# Designing a minibinder for an exposed loop of sorting nexin-17

A phenylalanine sits on a loop of the PX domain of rat sorting nexin-17, just after a leucine and a pair of lysines. Its ring offers a binder a greasy handhold in largely polar surroundings. Here a 74-residue minibinder meets that loop.

Target sequence: MHFSIPETESRSGDSGGSTYVAYNIHVNGVLHCRVRYSQLLGLHEQLRKEYGANVLPAFPPKKLFSLTPAEVEQRREQLEKYMQAVRQDPLLGSSETFNSFLRRAQQET

Starting binder: GEEEAYEAIERLRELAREKGSERAARLVDLLQERFETEDAQLSYEELKSAFLNAGVDEREFARLVQIVYEAVNQ

Predicted structure:
């Protein structure tokens, strides 16, 4: 199972007023789901709570202000590396937290 | 840390109210949302413009925002 985040998209929220950046997660080259940074941060924080900070791969930091296109690209690359490392870790990759996140994200996409 | 950030956000909200700036007040609400999550869009230049146009001292504005900025990953 190979994870990648080859692209991002600007999307409108449910209210139709604001935009956000979606990170398009592919599994074995096929689009699996689209997620926001906040959803991935929630996954990271839950894994950190369950397994401890020392087990987790580096996660890109929060930014108080909206990102430039270059910063979005840097974060995309960092999130891709994060997801690949979590999947490859024997504990994190087999966790219910990680796998239920993927199932829910797919259902909502 | 987080407590100081919320105090700074409340101080910014007070300043917006004192100056009667609805735009600054709305942007403080977005600042709090950005601090708690990342789902709102907020540019520093828009926030700064609203506060300076309302007549808030630039150094006081920058100091308060710096407190929030430093706490975002704490």
């Amino acid at each position: 199972m190979h994870f990648s985040i080859p692209e991002t998209e600007s999307r409108s929220g449910d209210s139709g007023g604001s935009t956000y950046v979606a990170y398009n997660i592919h599994v074995n080259g096929v689009l699996h789901c689209r997620v926001r940074y906040s959803q991935l941060l929630g996954l990271h924080e839950q894994l950190r709570k369950e397994y401890g900070a020392n087990v987790l791969p580096a996660f890109p930091p929060k930014k108080l202000f909206s990102l430039t296109p270059a910063e979005v690209e840097q974060r995309r690359e960092q999130l891709e590396k994060y997801m690949q490392a979590v999947r490859q870790d024997p504990l994190l990759g087999s966790s219910e937290t990680f796998n239920s996140f993927l199932r829910r994200a797919q259902q909502e996409t | 840390g987080e407590e100081e950030a919320y105090e700074a956000i409340e101080r910014l909200r007070e300043l917006a109210r004192e100056k009667g700036s609805e735009r600054a007040a709305r942007l403080v609400d977005l600042l709090q949302e950005r601090f708690e999550t990342e789902d709102a869009q907020l540019s520093y230049e828009e926030l700064k413009s609203a506060f300076l146009n309302a007549g808030v001292d630039e150094r006081e504005f920058a100091r308060l925002v710096q407190i929030v900025y430093e706490a975002v990953n704490q």

All structures here are computed, and each effect reflects a prediction model's assessment of the interface, not a measurement.

At the start, binder helices 2, 3 and 4 gather around the target's Leu64 and Phe65. The binder's Arg34 lies against both and hydrogen-bonds to the target backbone at Lys63, Leu64 and Phe65. The loop after helix 2 meets more polar target residues, including Thr19, Arg36, Ser66 and Arg75. Each mutant is made from, and compared with, the best design so far: the incumbent.

## Helix 2 and the loop that follows

L30R leaves predicted binding about the same. Neither leucine nor arginine makes a lasting target contact from this spot on helix 2, and the starting design stays.

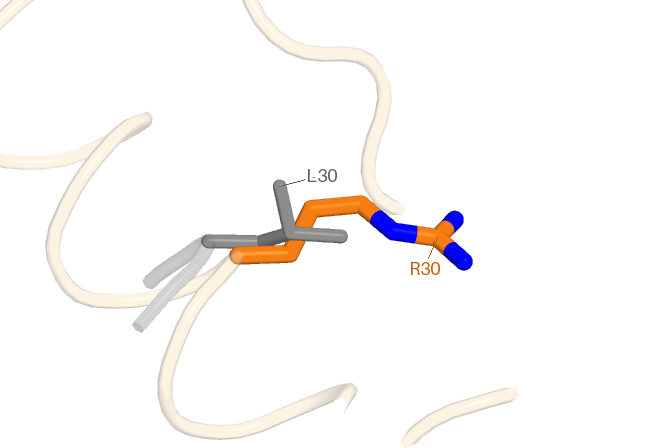
L30R, with the old side chain gray and the new one orange; target residues, blue in close-ups, are too distant to appear here. Throughout, dashed lines are the polar contacts of just the one model drawn; the text goes by what most predictions agree on, which may be fewer bonds.

E38D is predicted to improve binding. The shorter acid, at the start of the binder loop, keeps the salt bridge to target Arg75, the packing against Tyr37 and the hydrogen bond to the Lys63 backbone. Nearby, binder Phe35 gains a backbone hydrogen bond to target Lys62, and binder Asp39 bonds to the backbone of target Ser38. Removing a methylene may let this stretch settle more snugly. This mutant becomes the incumbent.

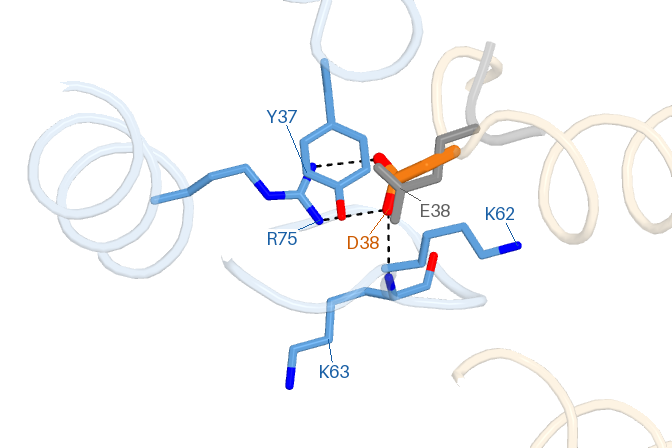
E38D with target Tyr37, Lys62, Lys63 and Arg75.

With R34V+S43Y, predicted binding is much weaker. Valine still touches target Leu64, but its side chain cannot make arginine's hydrogen bonds, and it no longer reaches Phe65. The new tyrosine in the binder loop rests against target Ser66. Losing arginine is the likelier cause, although the pair cannot be separated.

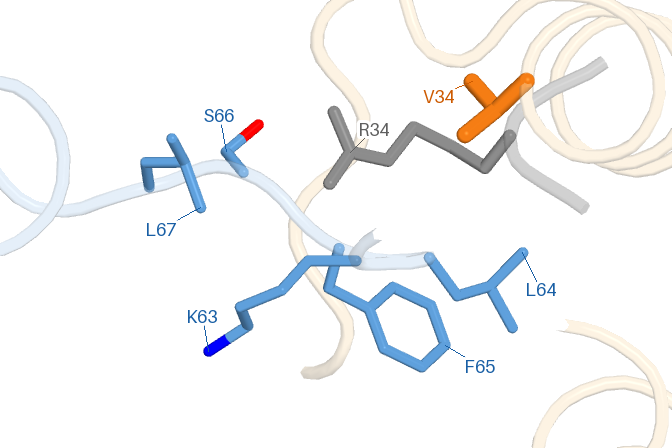
R34V beside the target loop from Lys63 to Leu67.

T37L+D39E+Q41R+N73E is expected to hurt. Binder Leu37 gains packing against target Ser38, and Glu39 preserves the salt bridge to target Arg36, but Arg41 loses the hydrogen bond to target Ser66. On helix 4, Glu73 trades target Pro61 and Lys62 for Lys63 and Leu64. Even a new salt bridge to Lys63 does not rescue the set, and no single substitution can be blamed.

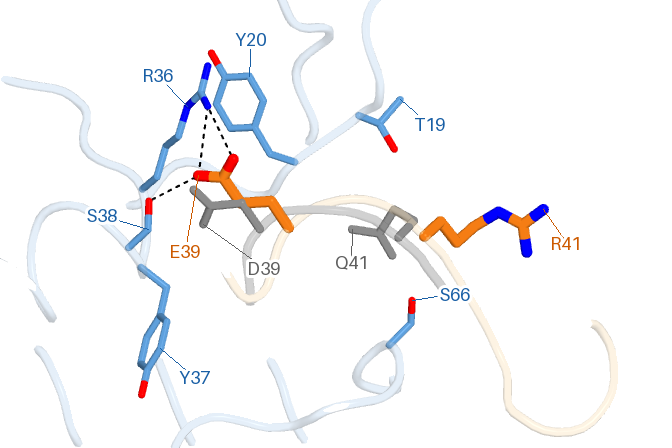
D39E and Q41R with target Thr19, Arg36, Ser38 and Ser66.

Q41E makes no real difference to predicted affinity. Glutamate keeps the hydrogen bond to target Ser66 and adds packing and a backbone hydrogen bond with Thr19. The extra contacts bring no evident benefit, so the incumbent keeps glutamine.

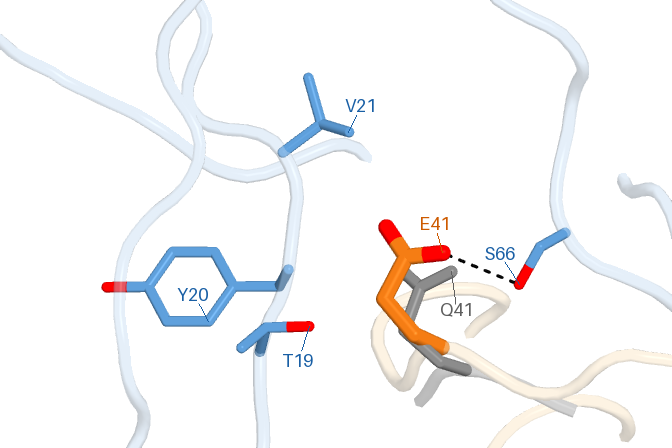
Q41E with target Thr19, Tyr20, Val21 and Ser66.

## Facing the backbone of the target loop

R34Y is predicted to impair binding severely. No reliable placement of the binder emerges, so there are no new contacts to read. A rigid ring is plausibly a poor replacement for a flexible chain whose tip can donate hydrogen bonds in several directions.

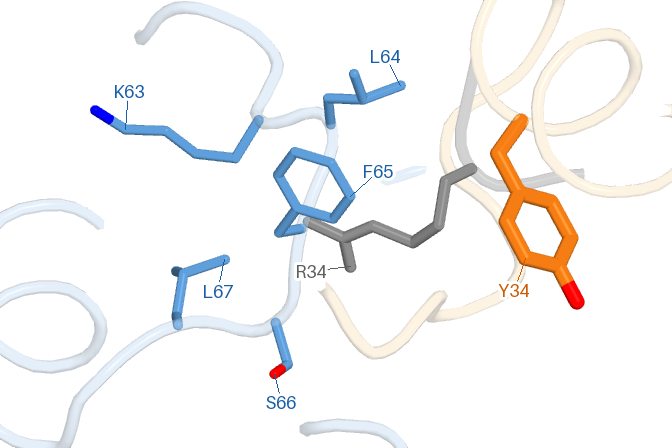
R34Y with target Lys63, Leu64 and Phe65.

For R34Q, predicted affinity is lower. Glutamine still bonds to the target backbone at Lys63 and Leu64 and lies against Leu64, but all contact with Phe65 goes. The shorter polar side chain seems to do only part of arginine's job.

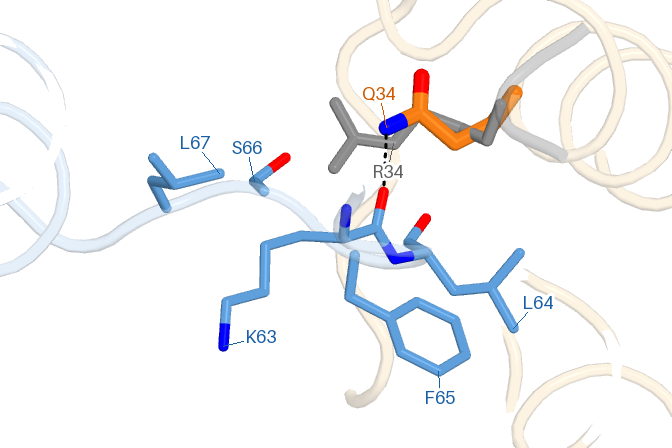
R34Q with target Lys63, Leu64 and Phe65.

R34S+Q41D is predicted to diminish binding. Serine retains only the hydrogen bond to the target's Leu64 backbone, while Asp41 bonds to target Thr19 and Ser66. Binder Asp38 also lets go of target Tyr37 and Lys63, suggesting that the disturbance spreads beyond the substituted positions.

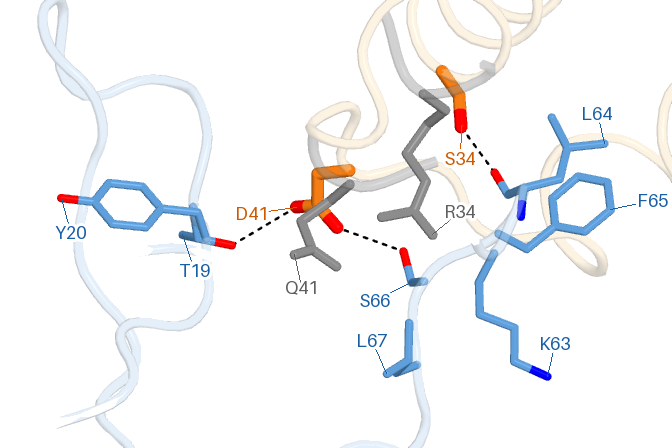
R34S and Q41D with target Thr19, Tyr20 and Lys63 through Leu67.

Predicted binding is far weaker for R34Y+E36V+L42Q+Y44F, and the complex is too uncertain to interpret. In the incumbent, Leu42 and Tyr44 both press against target Phe65, while Glu36 only grazes target Lys62. A polar glutamine may suit the ring poorly, but R34Y alone already causes a similar setback, so its companions cannot be judged.

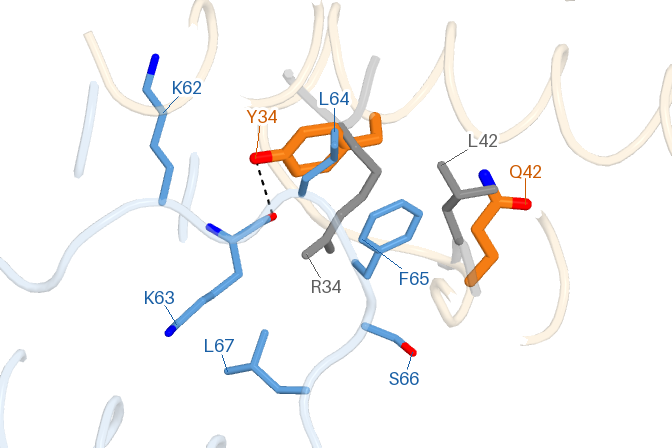
R34Y and L42Q along target Lys62 through Leu67.

## The binder loop near target Ser18 and Thr19

Q41M is predicted to boost binding. Methionine gives up the hydrogen bond to target Ser66 and lies against Thr19, on a strand. A nonpolar side chain may be cheaper to bury beside threonine's methyl group, which could explain why glutamate touches the same residue without benefit. Met41 joins Asp38 in the incumbent.

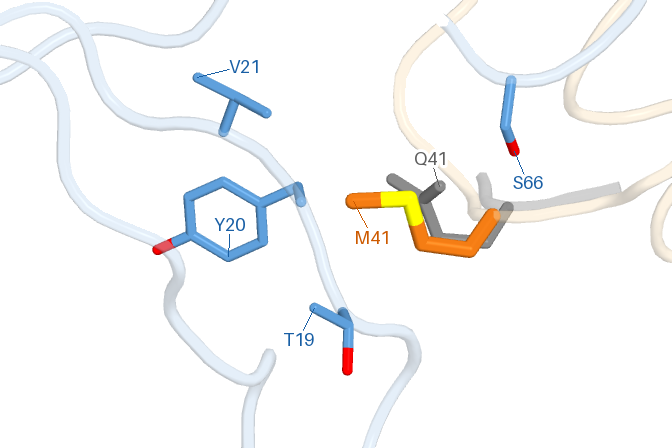
Q41M with target Thr19, Tyr20, Val21 and Ser66.

With L30R+Q32E+D38G+A40P, predicted binding is stronger. Pro40 settles against target Ser18, while Gly38 surrenders the salt bridge to target Arg75 and the hydrogen bond to Lys63. Binder Glu36 gains a backbone hydrogen bond to target Lys62, and binder Tyr69 reaches target Phe65. Arg30 only brushes the target, and position 32 has no stable contact with it.

Glycine permits unusual backbone angles and proline restricts them, so together they may shape the loop favorably, though neither is tested alone. All four substitutions are carried forward.

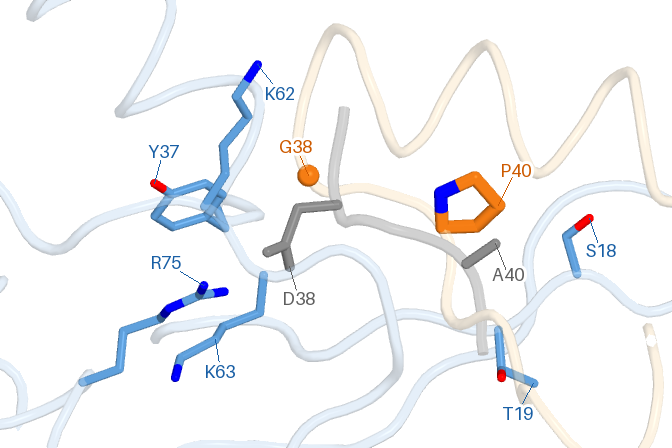
D38G and A40P with target Ser18, Tyr37, Lys63 and Arg75.

## Around the end of helix 2

R34N is expected to hurt binding. Asparagine holds on to target Leu64, by packing and a hydrogen bond to its backbone, but misses Lys63 and Phe65. As with glutamine, polarity without arginine's reach appears insufficient.

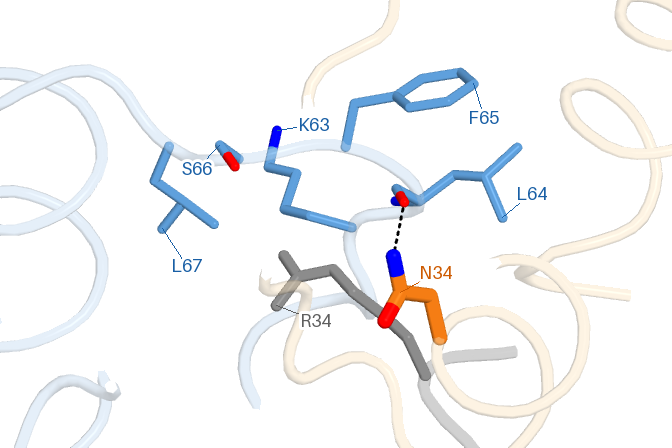
R34N with target Lys63, Leu64 and Phe65.

Predicted affinity is much lower with T37L+V68L. Leu37 only skims the target, as threonine does, and Leu68 on helix 4 keeps valine's contact with target Leu64. The telling change is at binder Arg34, which loses its hold on target Lys63 and Leu64 and ends up near the positive charge of target Arg36. Added bulk may dislodge it, but which leucine is responsible is unclear.

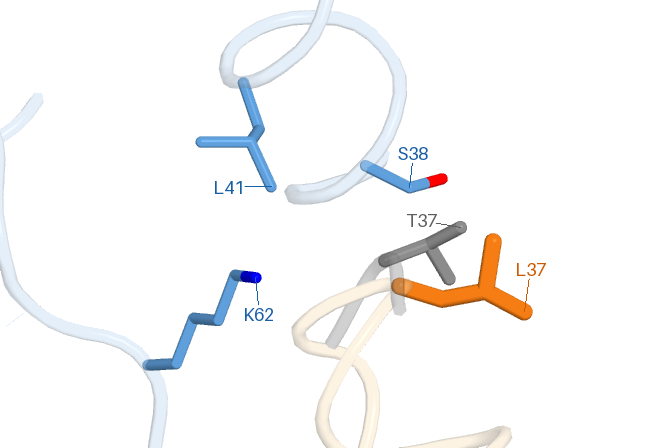
T37L with target Ser38, Leu41 and Lys62.

F35D+L42Y is predicted to diminish binding sharply, leaving no trustworthy model of the complex. In the incumbent, the Phe35 backbone bonds to target Lys62, while Leu42 touches target Phe65 and pairs with the Ser66 backbone. Swapping a ring for a charge could unsettle helix 2, and tyrosine could crowd the target loop.

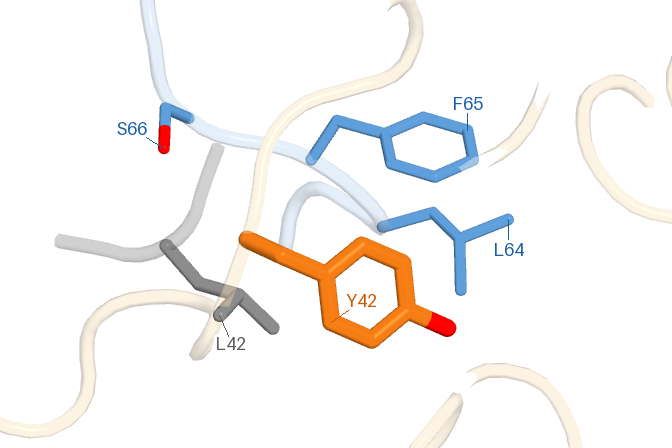
L42Y with target Leu64, Phe65 and Ser66.

G38D+M41Q leaves predicted binding essentially unchanged. Aspartate recovers the salt bridge to target Arg75 and the bond to the Lys63 backbone, and glutamine regains target Ser66. Meanwhile, binder Arg34 stops packing against target Phe65, and binder Glu36 loses its bond to target Lys62. Gains and losses may cancel, and the incumbent keeps Gly38 and Met41.

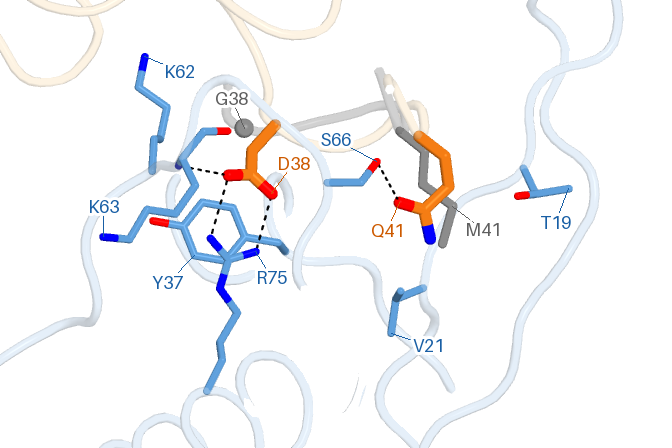
G38D and M41Q with target Thr19, Tyr37, Ser66 and Arg75.

T37P is expected to hurt badly. Threonine makes only glancing contact with the target here, and the mutant cannot be placed with confidence. Proline lacks the backbone hydrogen that helices rely on, so it may distort the end of helix 2 and the loop beyond.

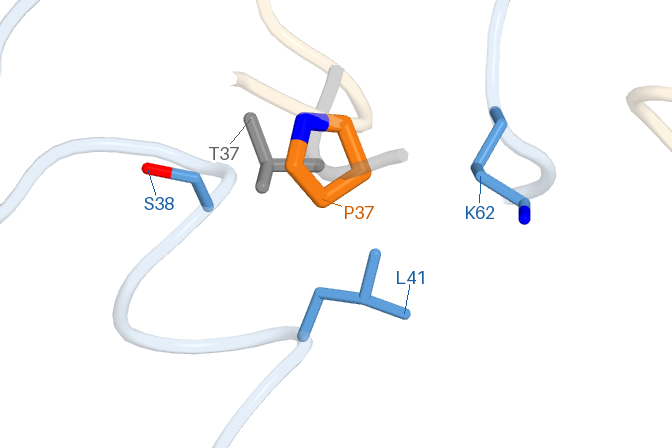
T37P with target Ser38, Leu41 and Lys62.

R34M+G38L makes predicted binding much weaker. Methionine touches target Phe65 but offers none of arginine's hydrogen bonds, and Leu38 lodges against target Leu41 and Lys62. The binder shifts, bringing its Pro40 against target Lys63 and Leu64. Lost anchoring, new bulk or both could drive the move.

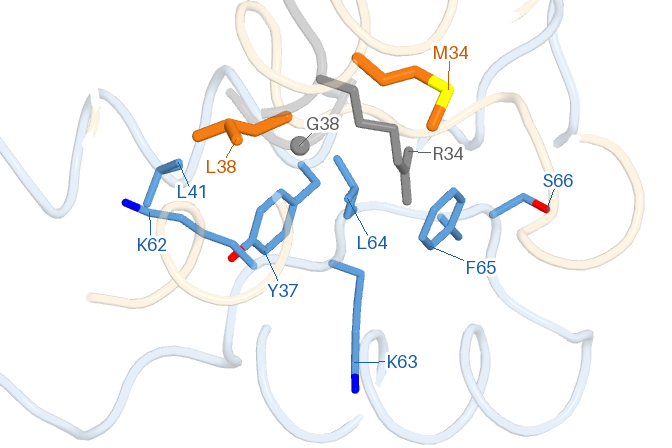
R34M and G38L with target Tyr37, Leu41 and Lys62 through Ser66.

## The binder loop and helix 4

For M41E+A62L, predicted affinity is higher. Glutamate retains methionine's backbone pairing with target Thr19 and its packing against Thr19 and Tyr20, and adds a hydrogen bond to Ser66. Binder Arg30 now rests against target Ser18. Binder Leu62 makes no consistent target contact, though it might steady helix 4. Since glutamate is no better than glutamine in the earlier Q41E mutant, it would be hasty to credit it alone. Both substitutions enter the incumbent.

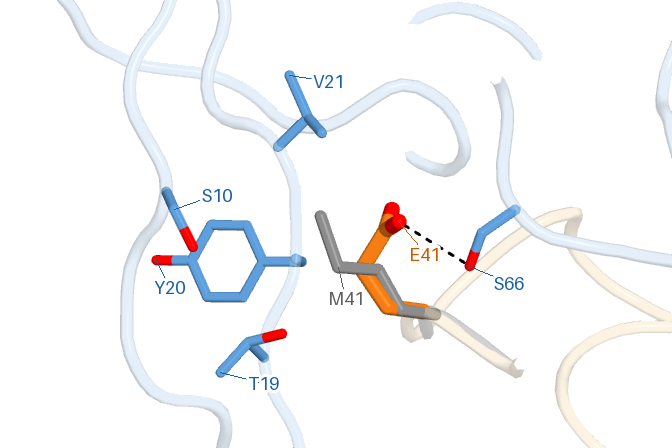
M41E with target Thr19, Tyr20 and Ser66.

R34N+E41D+V65I+Y69R is predicted to impair binding greatly. Asn34 keeps only a bond to the target's Leu64 backbone, and Asp41 leaves target Thr19, Tyr20 and Ser66 for Ser18. On helix 4, Ile65 and Arg69 still touch target Phe65, but tyrosine's packing against Leu64 is gone. R34N is unfavorable alone in an earlier incumbent, and the other losses may compound it.

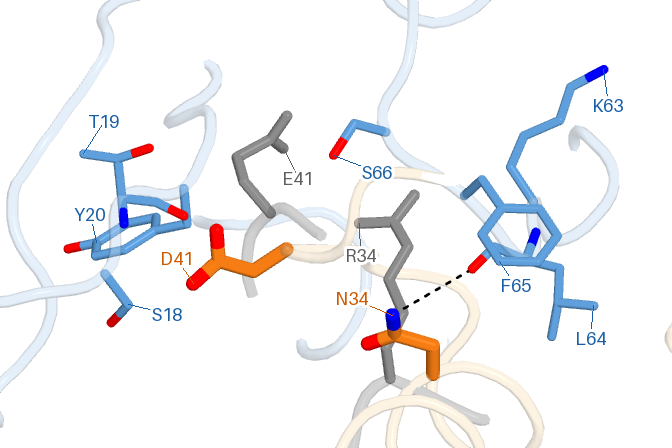
R34N and E41D with target Ser18, Thr19, Leu64, Phe65 and Ser66.

## The whole interface

The best design overall is the M41E+A62L mutant, whose predicted binding is much stronger than that of the starting binder. Relative to the start, it carries L30R+Q32E+E38G+A40P+Q41E+A62L.

Final binder: GEEEAYEAIERLRELAREKGSERAARLVDRLEERFETGDPELSYEELKSAFLNAGVDEREFLRLVQIVYEAVNQ

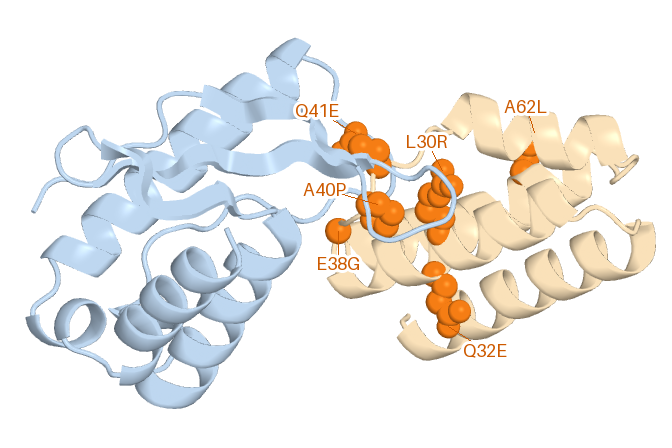
The final complex, with the target pale blue, the binder pale orange and side chains that differ from the start as orange spheres.

Above all, the predictions favor arginine at binder position 34, long enough to lie across target Leu64 and Phe65 while bonding to the backbone from Lys63 to Phe65. Every mutant that replaces it, whether with a polar, aliphatic or aromatic side chain, has weaker predicted binding. Around it, binder Leu31, Leu42, Tyr44, Leu47, Val65, Val68, Tyr69 and Val72 form a hydrophobic cradle for the same target pair, although none is tested alone.

In the binder loop, the predictions favor a small residue at 38, glycine or aspartate, and the salt bridge to target Arg75 appears dispensable. The best design keeps Asp39 bonded to target Ser38 and sets Pro40 against target Ser18. Position 41 does well with methionine or, alongside Leu62, glutamate, both long enough to lie against target Thr19.

Besides replacing Arg34, the clearest thing to avoid is proline at binder position 37. On the weaker evidence of combined substitutions, the predictions also discourage leucine at 37, 38 or 68, aspartate at 35 or 41, and glutamine or tyrosine in place of Leu42.